# Side-chain changes in a minibinder directed at a YdcF family protein

Target, a YdcF family protein from Neisseriales: MKISEKNLQDALILWRYHNVGRDILTINNSIIIGLGSYELRVADFCARLFRSGTGNQIIFTGKNGNWTTDLWGEQCIEAEIFANRVKSFIPEKDIILEKEARNIGENILFSRRLINEANLIYNNIILATKPNTTRRAYATTLALWPEVKDKLLVTSPSYNFDDILLKTNTESIISELIGDLERIIVYPDKGFQIPQEIPFQVIEAYDRLRNSGFTTHCLKA

Starting binder, 89 residues: SFDFDFDFDSASDQMNDIFGDPFGGGNSSNFEDFDFEKFFSENLSESQLKFAFNFFSSNSDFFSAISPKAFSLSKKLTAILRRVLERRQ

Predicted structure:
Amino acid sequence: MKISEKNLQDALILWRYHNVGRDILTINNSIIIGLGSYELRVADFCARLFRSGTGNQIIFTGKNGNWTTDLWGEQCIEAEIFANRVKSFIPEKDIILEKEARNIGENILFSRRLINEANLIYNNIILATKPNTTRRAYATTLALWPEVKDKLLVTSPSYNFDDILLKTNTESIISELIGDLERIIVYPDKGFQIPQEIPFQVIEAYDRLRNSGFTTHCLKA
Amino acid sequence: SFDFDFDFDSASDQMNDIFGDPFGGGNSSNFEDFDFEKFFSENLSESQLKFAFNFFSSNSDFFSAISPKAFSLSKKLTAILRRVLERRQ
Repeated sequence: MKISEKNLQDALILWRYHNVGRDILTINNSIIIGLGSYELRVADFCARLFRSGTGNQIIFTGKNGNWTTDLWGEQCIEAEIFANRVKSFIPEKDIILEKEARNIGENILFSRRLINEANLIYNNIILATKPNTTRRAYATTLALWPEVKDKLLVTSPSYNFDDILLKTNTESIISELIGDLERIIVYPDKGFQIPQEIPFQVIEAYDRLRNSGFTTHCLKA
Repeated sequence: SFDFDFDFDSASDQMNDIFGDPFGGGNSSNFEDFDFEKFFSENLSESQLKFAFNFFSSNSDFFSAISPKAFSLSKKLTAILRRVLERRQ
């Protein structure tokens, strides 16, 4: 598919809407929860937060479905890949692996369970994820783990939209941004996220991109 | 898309739908002899082919982090998917 300049302008509108991460300043005694994905920079970022003293416990959460085990001859577990990525920097004892979650809702619920079962004490919960996932991570956490609302900080590595375009398939990123917006629209009615306002210009950009055919990651009926 | 939960849940579910257990369950998993080109050509819609192509082509760092074998397989699958998509034009 050929991608126009207008497509990229609309995608940037969506990317900015999705990216609500905050800079983490002047806090300590936090549990850092790194949401598993293919983006290894999230693991690196969690390690930097730990080494700076902002957080003193890391949880890496996420599993990648069973089909990849047969394809690659080994079990693919995102939490283990993240831990292996940072093992030279972070002592194993300071990392807890949550290895069963297959979506962000489960990432939140299963991490909460591990924290409670281990009686971990913390001032804040830091959710670290990709920049364009921070809005959904926030909304999901407030729906499924409302008890941490006043202690919750959602953050990401600081790479921007241009950095993604240089390193990743542009059609795939645009399709991801559209699919994420559809979930923000649909999931509150299912109780999977809190409702969030969507500015008209974001809806217009979404409509133009969907009409251009970037629908690979849209929800199915 | 590769950065939202339901990409992993949705991507995992879609990849499970696409790949399933093509070898009949149990312990049999012989991907070296599996004819991926025939499977993709005969069993996937154009949208499923595009999804799989984007998934493998956009995540090379992730597959490299799993193993050299996973990286090599992802490249092979990307090339096969490209050929199948081009023939449907």

The site spanned helices and loops of the target and offered aromatic, aliphatic, polar and charged side chains. All structures and effects were obtained by computation, not by experiment. Each mutant was compared with the parent, the best design up to that point.

## 1. Phe8Leu and Phe62Ile

Binder Phe8, in a loop, and Phe62, in helix 3, had no assignable partners because the starting design could not be placed reliably on the target. The doubly changed form was predicted to grip less tightly and was discarded. Its placement was also uncertain, so no contact explained the loss.

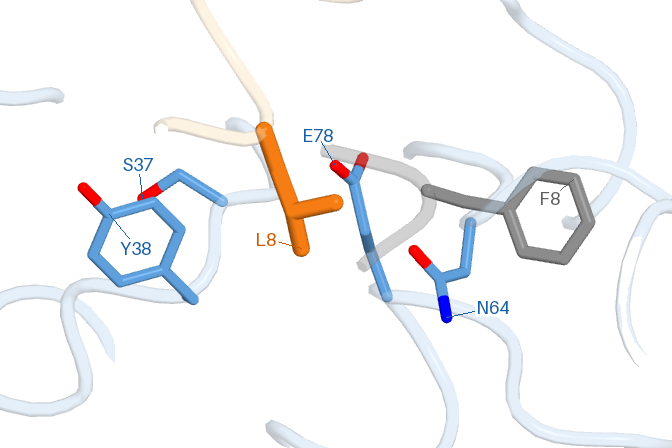
Phe8Leu near target Tyr38, Asn64 and Glu78, with the designs superimposed, the old side chain gray, the new one orange and target residues blue. Only one of the repeated predictions is pictured each time, with dashes for its possible hydrogen bonds; the description keeps to bonds found in a majority of the models.

## 2. Ser29Leu and Ala70Tyr

Binder Ser29, in a loop, and Ala70, in helix 4, likewise lacked known partners. Per the model, enlarging both probably impaired recognition, and the parent was retained. The binding mode remained unresolved.

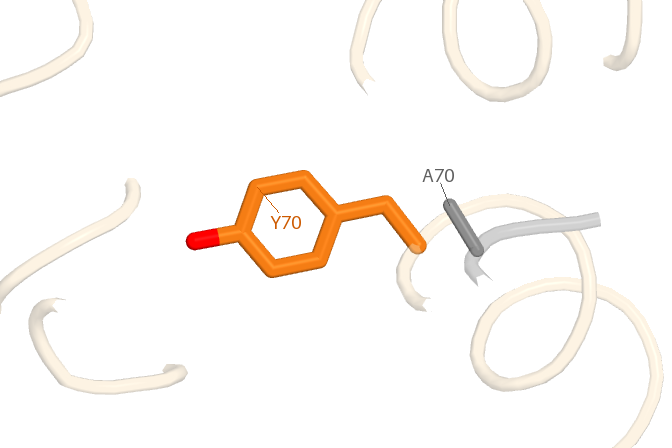
Ala70Tyr in the superimposed designs, with no target residue close enough to draw.

## 3. Asp9Asn and Phe62Leu

These changes removed a charge from a binder loop and a ring from helix 3, neither with defined contacts. Of the two designs, the better predicted binder was the parent. The discarded mutant gave no dependable interface to interpret.

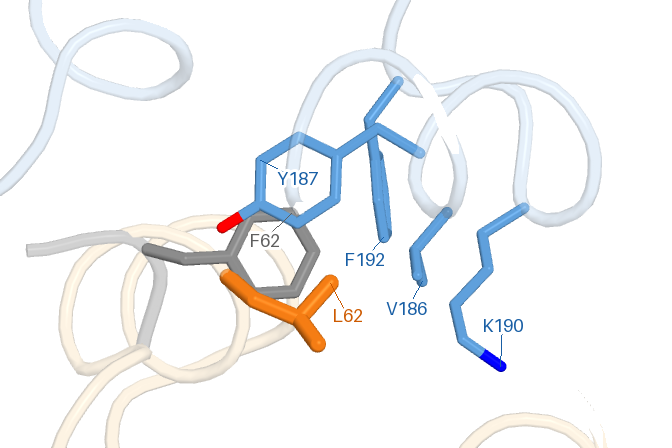
Phe62Leu near target Tyr187 and Phe192, with the designs superimposed.

## 4. Ile66Val and Ala70Leu

Binder Ile66, in helix 3, was shortened and Ala70 enlarged, again without known partners. The pair seemed to diminish predicted affinity and was dropped. With the complex still ill defined, neither change could be singled out.

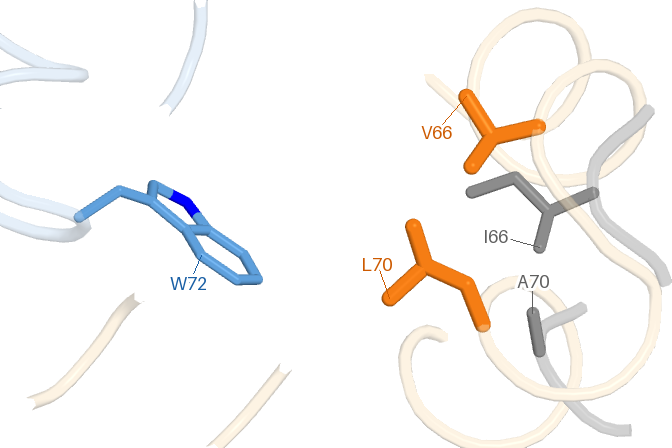
Ile66Val and Ala70Leu near target Trp72, with the designs superimposed.

## 5. Asp7Ser

Asp7 lay in the binder's N-terminal loop and had no established contacts. The Asp7Ser form was predicted to grip the target far more tightly and became the parent. The binder now adopted a credible position, but Ser7 only grazed target Tyr187, too little to explain the gain.

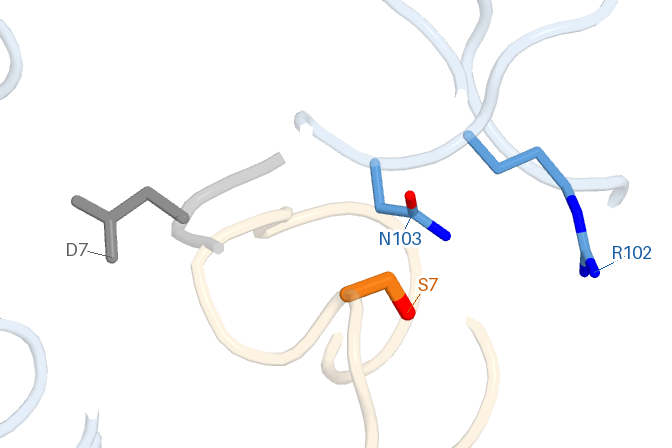
Asp7Ser near target Arg102 and Asn103, with the designs superimposed.

## 6. Ser67Gly

Binder Ser67, in a loop, lightly touched target Glu74. Per the model, Ser67Gly probably left recognition intact, and the parent was kept. Gly67 had no persistent partner, and binder Ser28 stopped packing against target Asp70, suggesting that both contacts were dispensable.

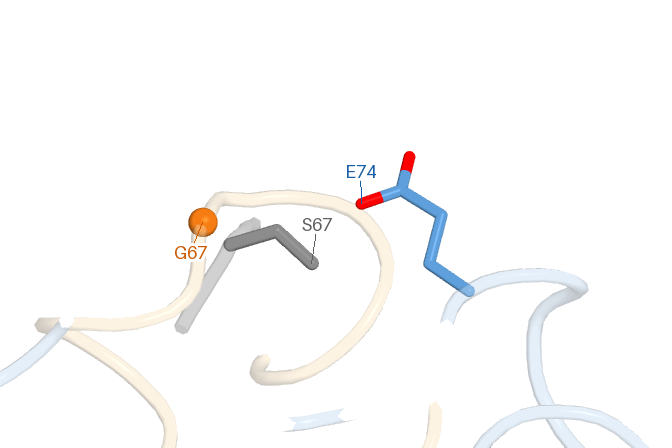
Ser67Gly beside target Glu74.

## 7. Ala70Glu

Binder Ala70 rested against target Trp72. Of the parent and the Ala70Glu mutant, the better predicted binder was the parent, by a wide margin. The discarded mutant could not be placed reliably. A longer, charged side chain probably fitted poorly against the indole ring, and the earlier losses involving tyrosine and leucine were compatible with limited room here.

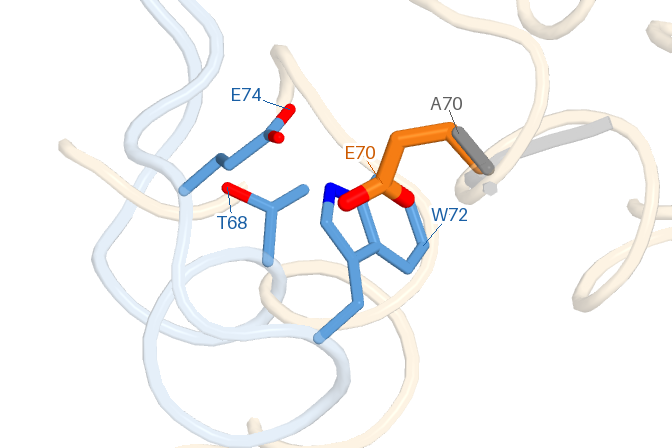
Ala70Glu near target Thr68, Trp72 and Glu74, with the designs superimposed.

## 8. Phe31Leu

Binder Phe31, in a loop, brushed target Leu71. Phe31Leu seemed to leave predicted affinity intact and was not adopted. Leu31 packed against target Leu71 and Trp72, so either hydrophobic side chain apparently served at this position.

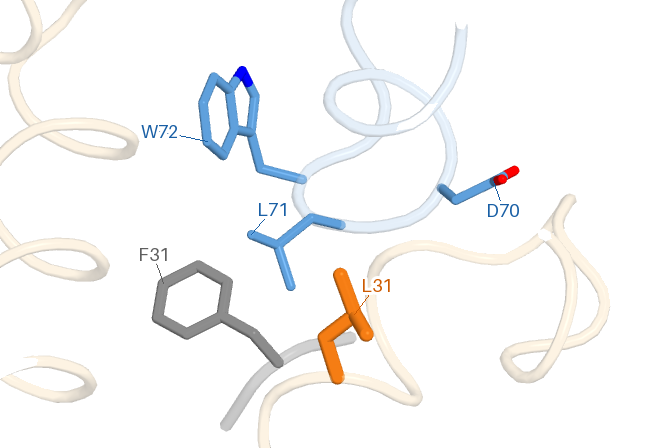
Phe31Leu beside target Asp70, Leu71 and Trp72.

## 9. Ser28Val

Ser28, in the same binder loop, packed against target Asp70 and hydrogen-bonded to its backbone. The Ser28Val form was predicted to grip about as tightly, and the parent stood. Valine, lacking a hydroxyl, kept only a glancing contact with Asp70, which implied that the hydrogen bond contributed little.

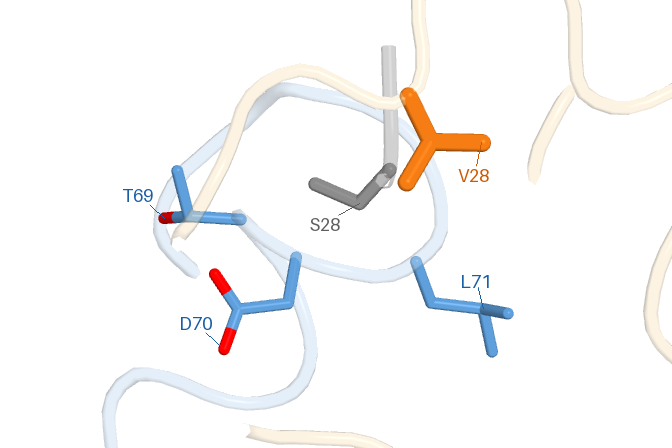
Ser28Val beside target Thr69, Asp70 and Leu71.

## 10. Asn54Phe

Binder Asn54, in helix 3, packed against target Asn169 and hydrogen-bonded to it. Per the model, Asn54Phe probably impaired recognition severely, and it was rejected. No well-defined complex remained. The ring could not replace the amide's hydrogen bond and may have crowded this polar target loop.

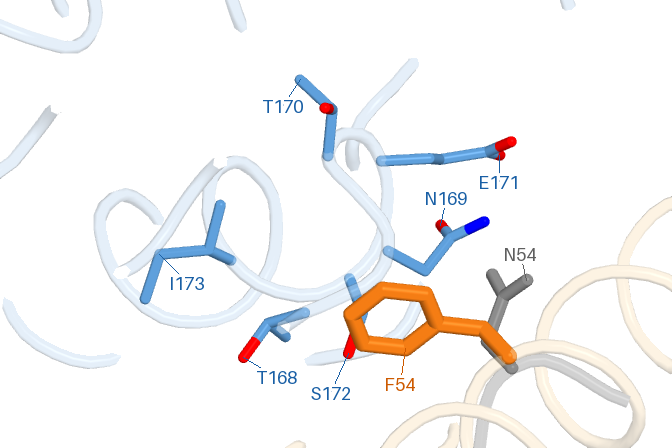
Asn54Phe near target Thr168, Asn169 and Ser172, with the designs superimposed.

## 11. Ser58Asp and Ile66Val

In binder helix 3, Ser58 packed against target Thr168 and hydrogen-bonded to the Asn169 backbone, while Ile66 lay against target Trp72, Cys76 and Ile81. Of the two designs, the better predicted binder was the mutant, which became the parent.

Asp58 kept the serine's contacts and added packing against target Asn169 and a hydrogen bond to Ser172. Val66 retained only target Ile81. The carboxylate's extra hydrogen bonding was a plausible cause, although neither change was tested alone.

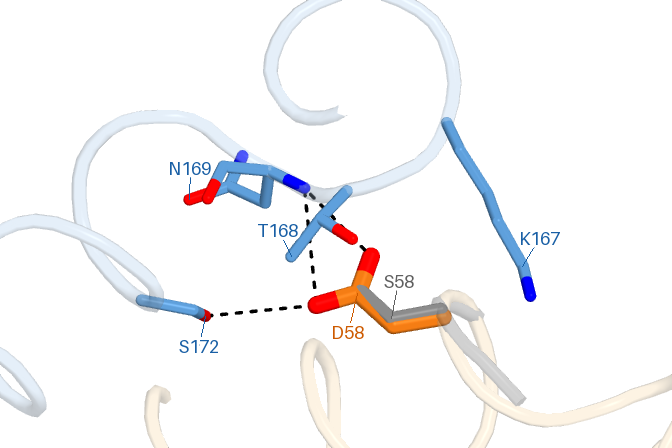
Ser58Asp beside target Thr168, Asn169 and Ser172.

## 12. Ser7Asp and Asn16Asp

Binder Ser7 by now made a backbone hydrogen bond to target Tyr187, and Asn16, in helix 1, bonded to the backbone of target Trp67. The two changes seemed to enhance predicted affinity and were carried forward.

The restored Asp7 kept the backbone bond, added another hydrogen bond to Tyr187, packed against target Asn103 and formed salt bridges with target Arg136 and Arg183. Asp16 paired with target Arg102, packed against Gly65 and Trp67, and bonded to the Asn66 and Trp67 backbone. Elsewhere, binder Phe6 gained contact with target Phe192, and binder Ser12 with target Asn64.

Charge complementarity probably helped, though the credit could not be divided. The earlier gain from removing Asp7 evidently depended on the surrounding sequence.

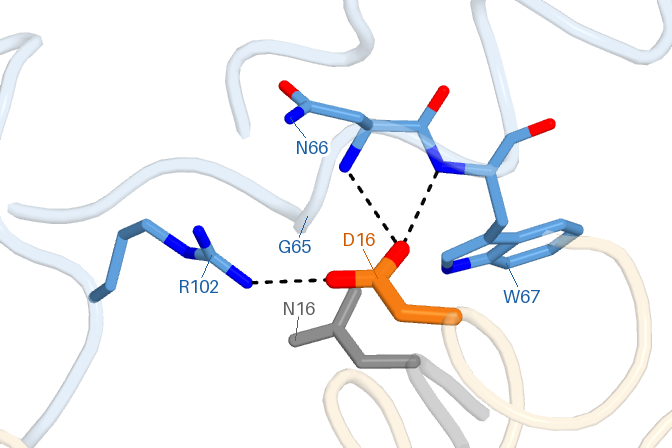
Asn16Asp beside target Gly65, Asn66, Trp67 and Arg102.

## 13. Phe6Asp and Phe62Glu

Binder Phe6, in the N-terminal loop, packed against target Phe192 and made a backbone hydrogen bond to Tyr187. Binder Phe62 lay against target Tyr38, Cys76 and Ile81. The doubly changed form was predicted to grip far less tightly and was discarded. Its position became uncertain, probably because carboxylates are costly to bury against nonpolar surfaces, though either change could have been responsible.

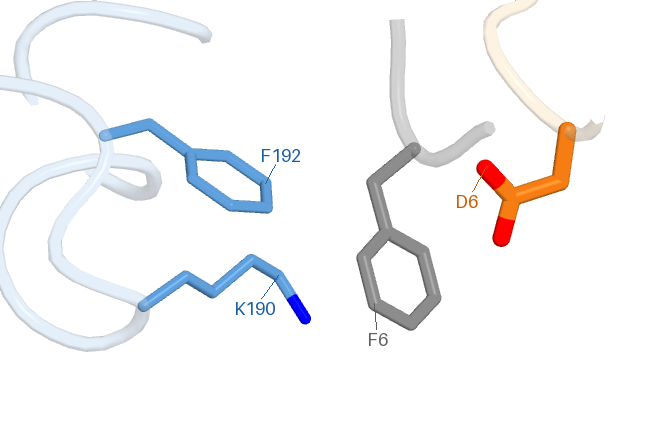
Phe6Asp near target Lys190 and Phe192, with the designs superimposed.

## 14. Phe6Ile and Leu77Asn

Binder Phe6 contacted target Phe192 and Tyr187, and binder Leu77, in helix 4, packed against target Leu71. Per the model, the pair probably impaired recognition, and the parent was retained.

Ile6 only skimmed target Asn103, Glu106 and Tyr187. Asn77 hydrogen-bonded to target Trp72, which binder Phe56 and Ser74 also reached, but binder Leu73 lost target Leu71. The new contacts apparently did not make up for the lost hydrophobic packing.

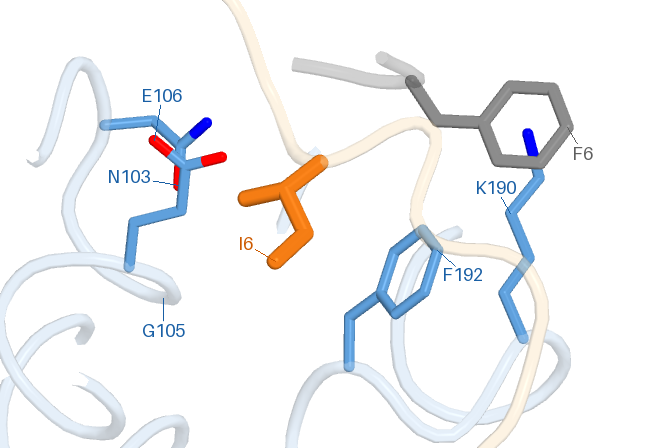
Phe6Ile near target Asn103, Glu106 and Phe192.

## 15. Phe6Ile and Ser12Lys

Binder Phe6 again started against target Phe192, while Ser12, in helix 1, hydrogen-bonded to target Asn64 and the Gly65 backbone. Of the two designs, the parent was by far the better predicted binder and was kept. The mutant had no reliable placement. Because Ile6 had allowed a defined complex in the preceding mutant, the long, positive Lys12 was the suspected, though unproven, cause.

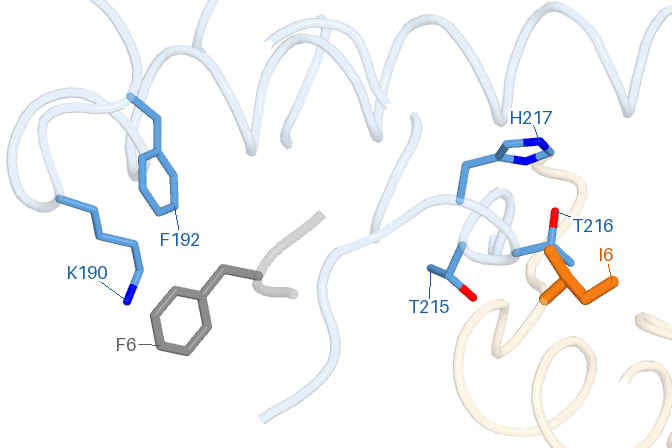
Phe6Ile near target Lys190, Phe192 and His217, with the designs superimposed.

## 16. Ser12Asp

Binder Ser12 still bonded to target Asn64 and Gly65. Ser12Asp seemed to enhance predicted affinity and was adopted.

Asp12 kept the Gly65 backbone bond, hydrogen-bonded to target Tyr38 and Trp67, and packed against Tyr38, Asn64 and Gly65. These interactions probably outweighed the nearby negative charge of target Glu78 and several losses elsewhere, including binder Asp7's backbone bond to target Tyr187.

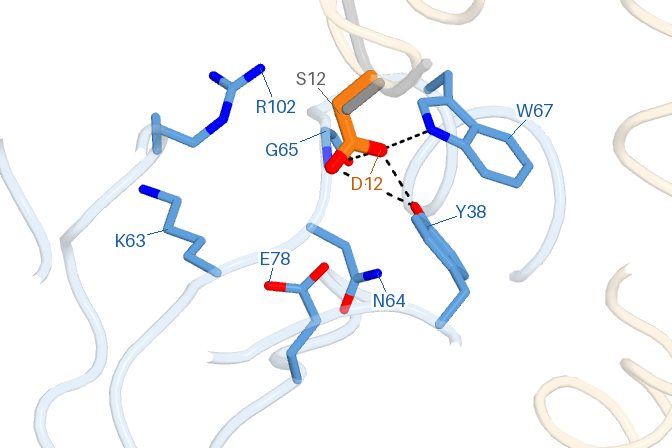
Ser12Asp beside target Tyr38, Asn64, Gly65, Trp67 and Glu78.

## Best design and target preferences

The best design differed from the start by Ser12Asp, Asn16Asp, Ser58Asp and Ile66Val, with position 7 back at aspartate. It was predicted to bind far better, through a well-defined interface.

Final binder: SFDFDFDFDSADDQMDDIFGDPFGGGNSSNFEDFDFEKFFSENLSESQLKFAFNFFSDNSDFFSAVSPKAFSLSKKLTAILRRVLERRQ

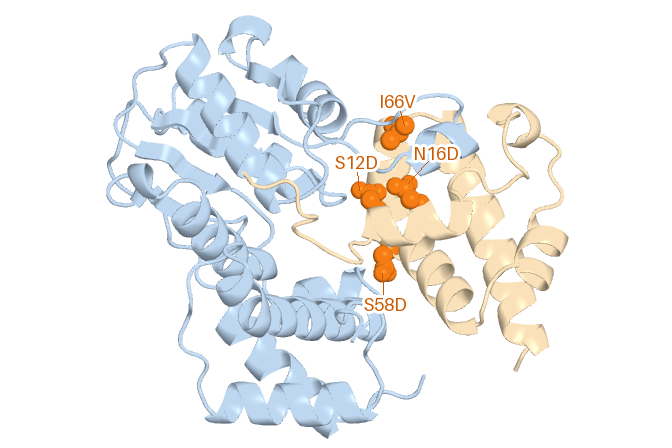
The final complex, with the target pale blue, the binder pale orange and side chains that differ from the start as orange spheres.

The predictions favored binder carboxylates facing target arginines and hydrogen-bond donors. Asp7 paired with Arg136 and Arg183, Asp13 and Asp16 with Arg102, Asp12 with Tyr38 and Trp67, and Asp58 with Asn169 and Ser172. Binder Asn54 supplied a compact amide for target Asn169. Among these aspartates, only Asp12 was introduced on its own.

The modelled interface also relied on hydrophobic packing. Binder Phe6 met target Leu144 and Phe192, and binder Phe62 lay among target Tyr38, Leu40, Cys76 and Ile81, with binder Val66 alongside. Binder Phe19, Phe55 and Phe63, which were never varied, covered target Trp67, and the small binder Ala70 fitted against target Trp72.

Binder positions 28, 31 and 67 tolerated the changes tried. The predictions argued against a bulky ring at 54 and glutamate at 70. Less certainly, because the changes came in pairs, they disfavored lysine at 12, asparagine at 77 and loss of the aromatic rings at 6 and 62.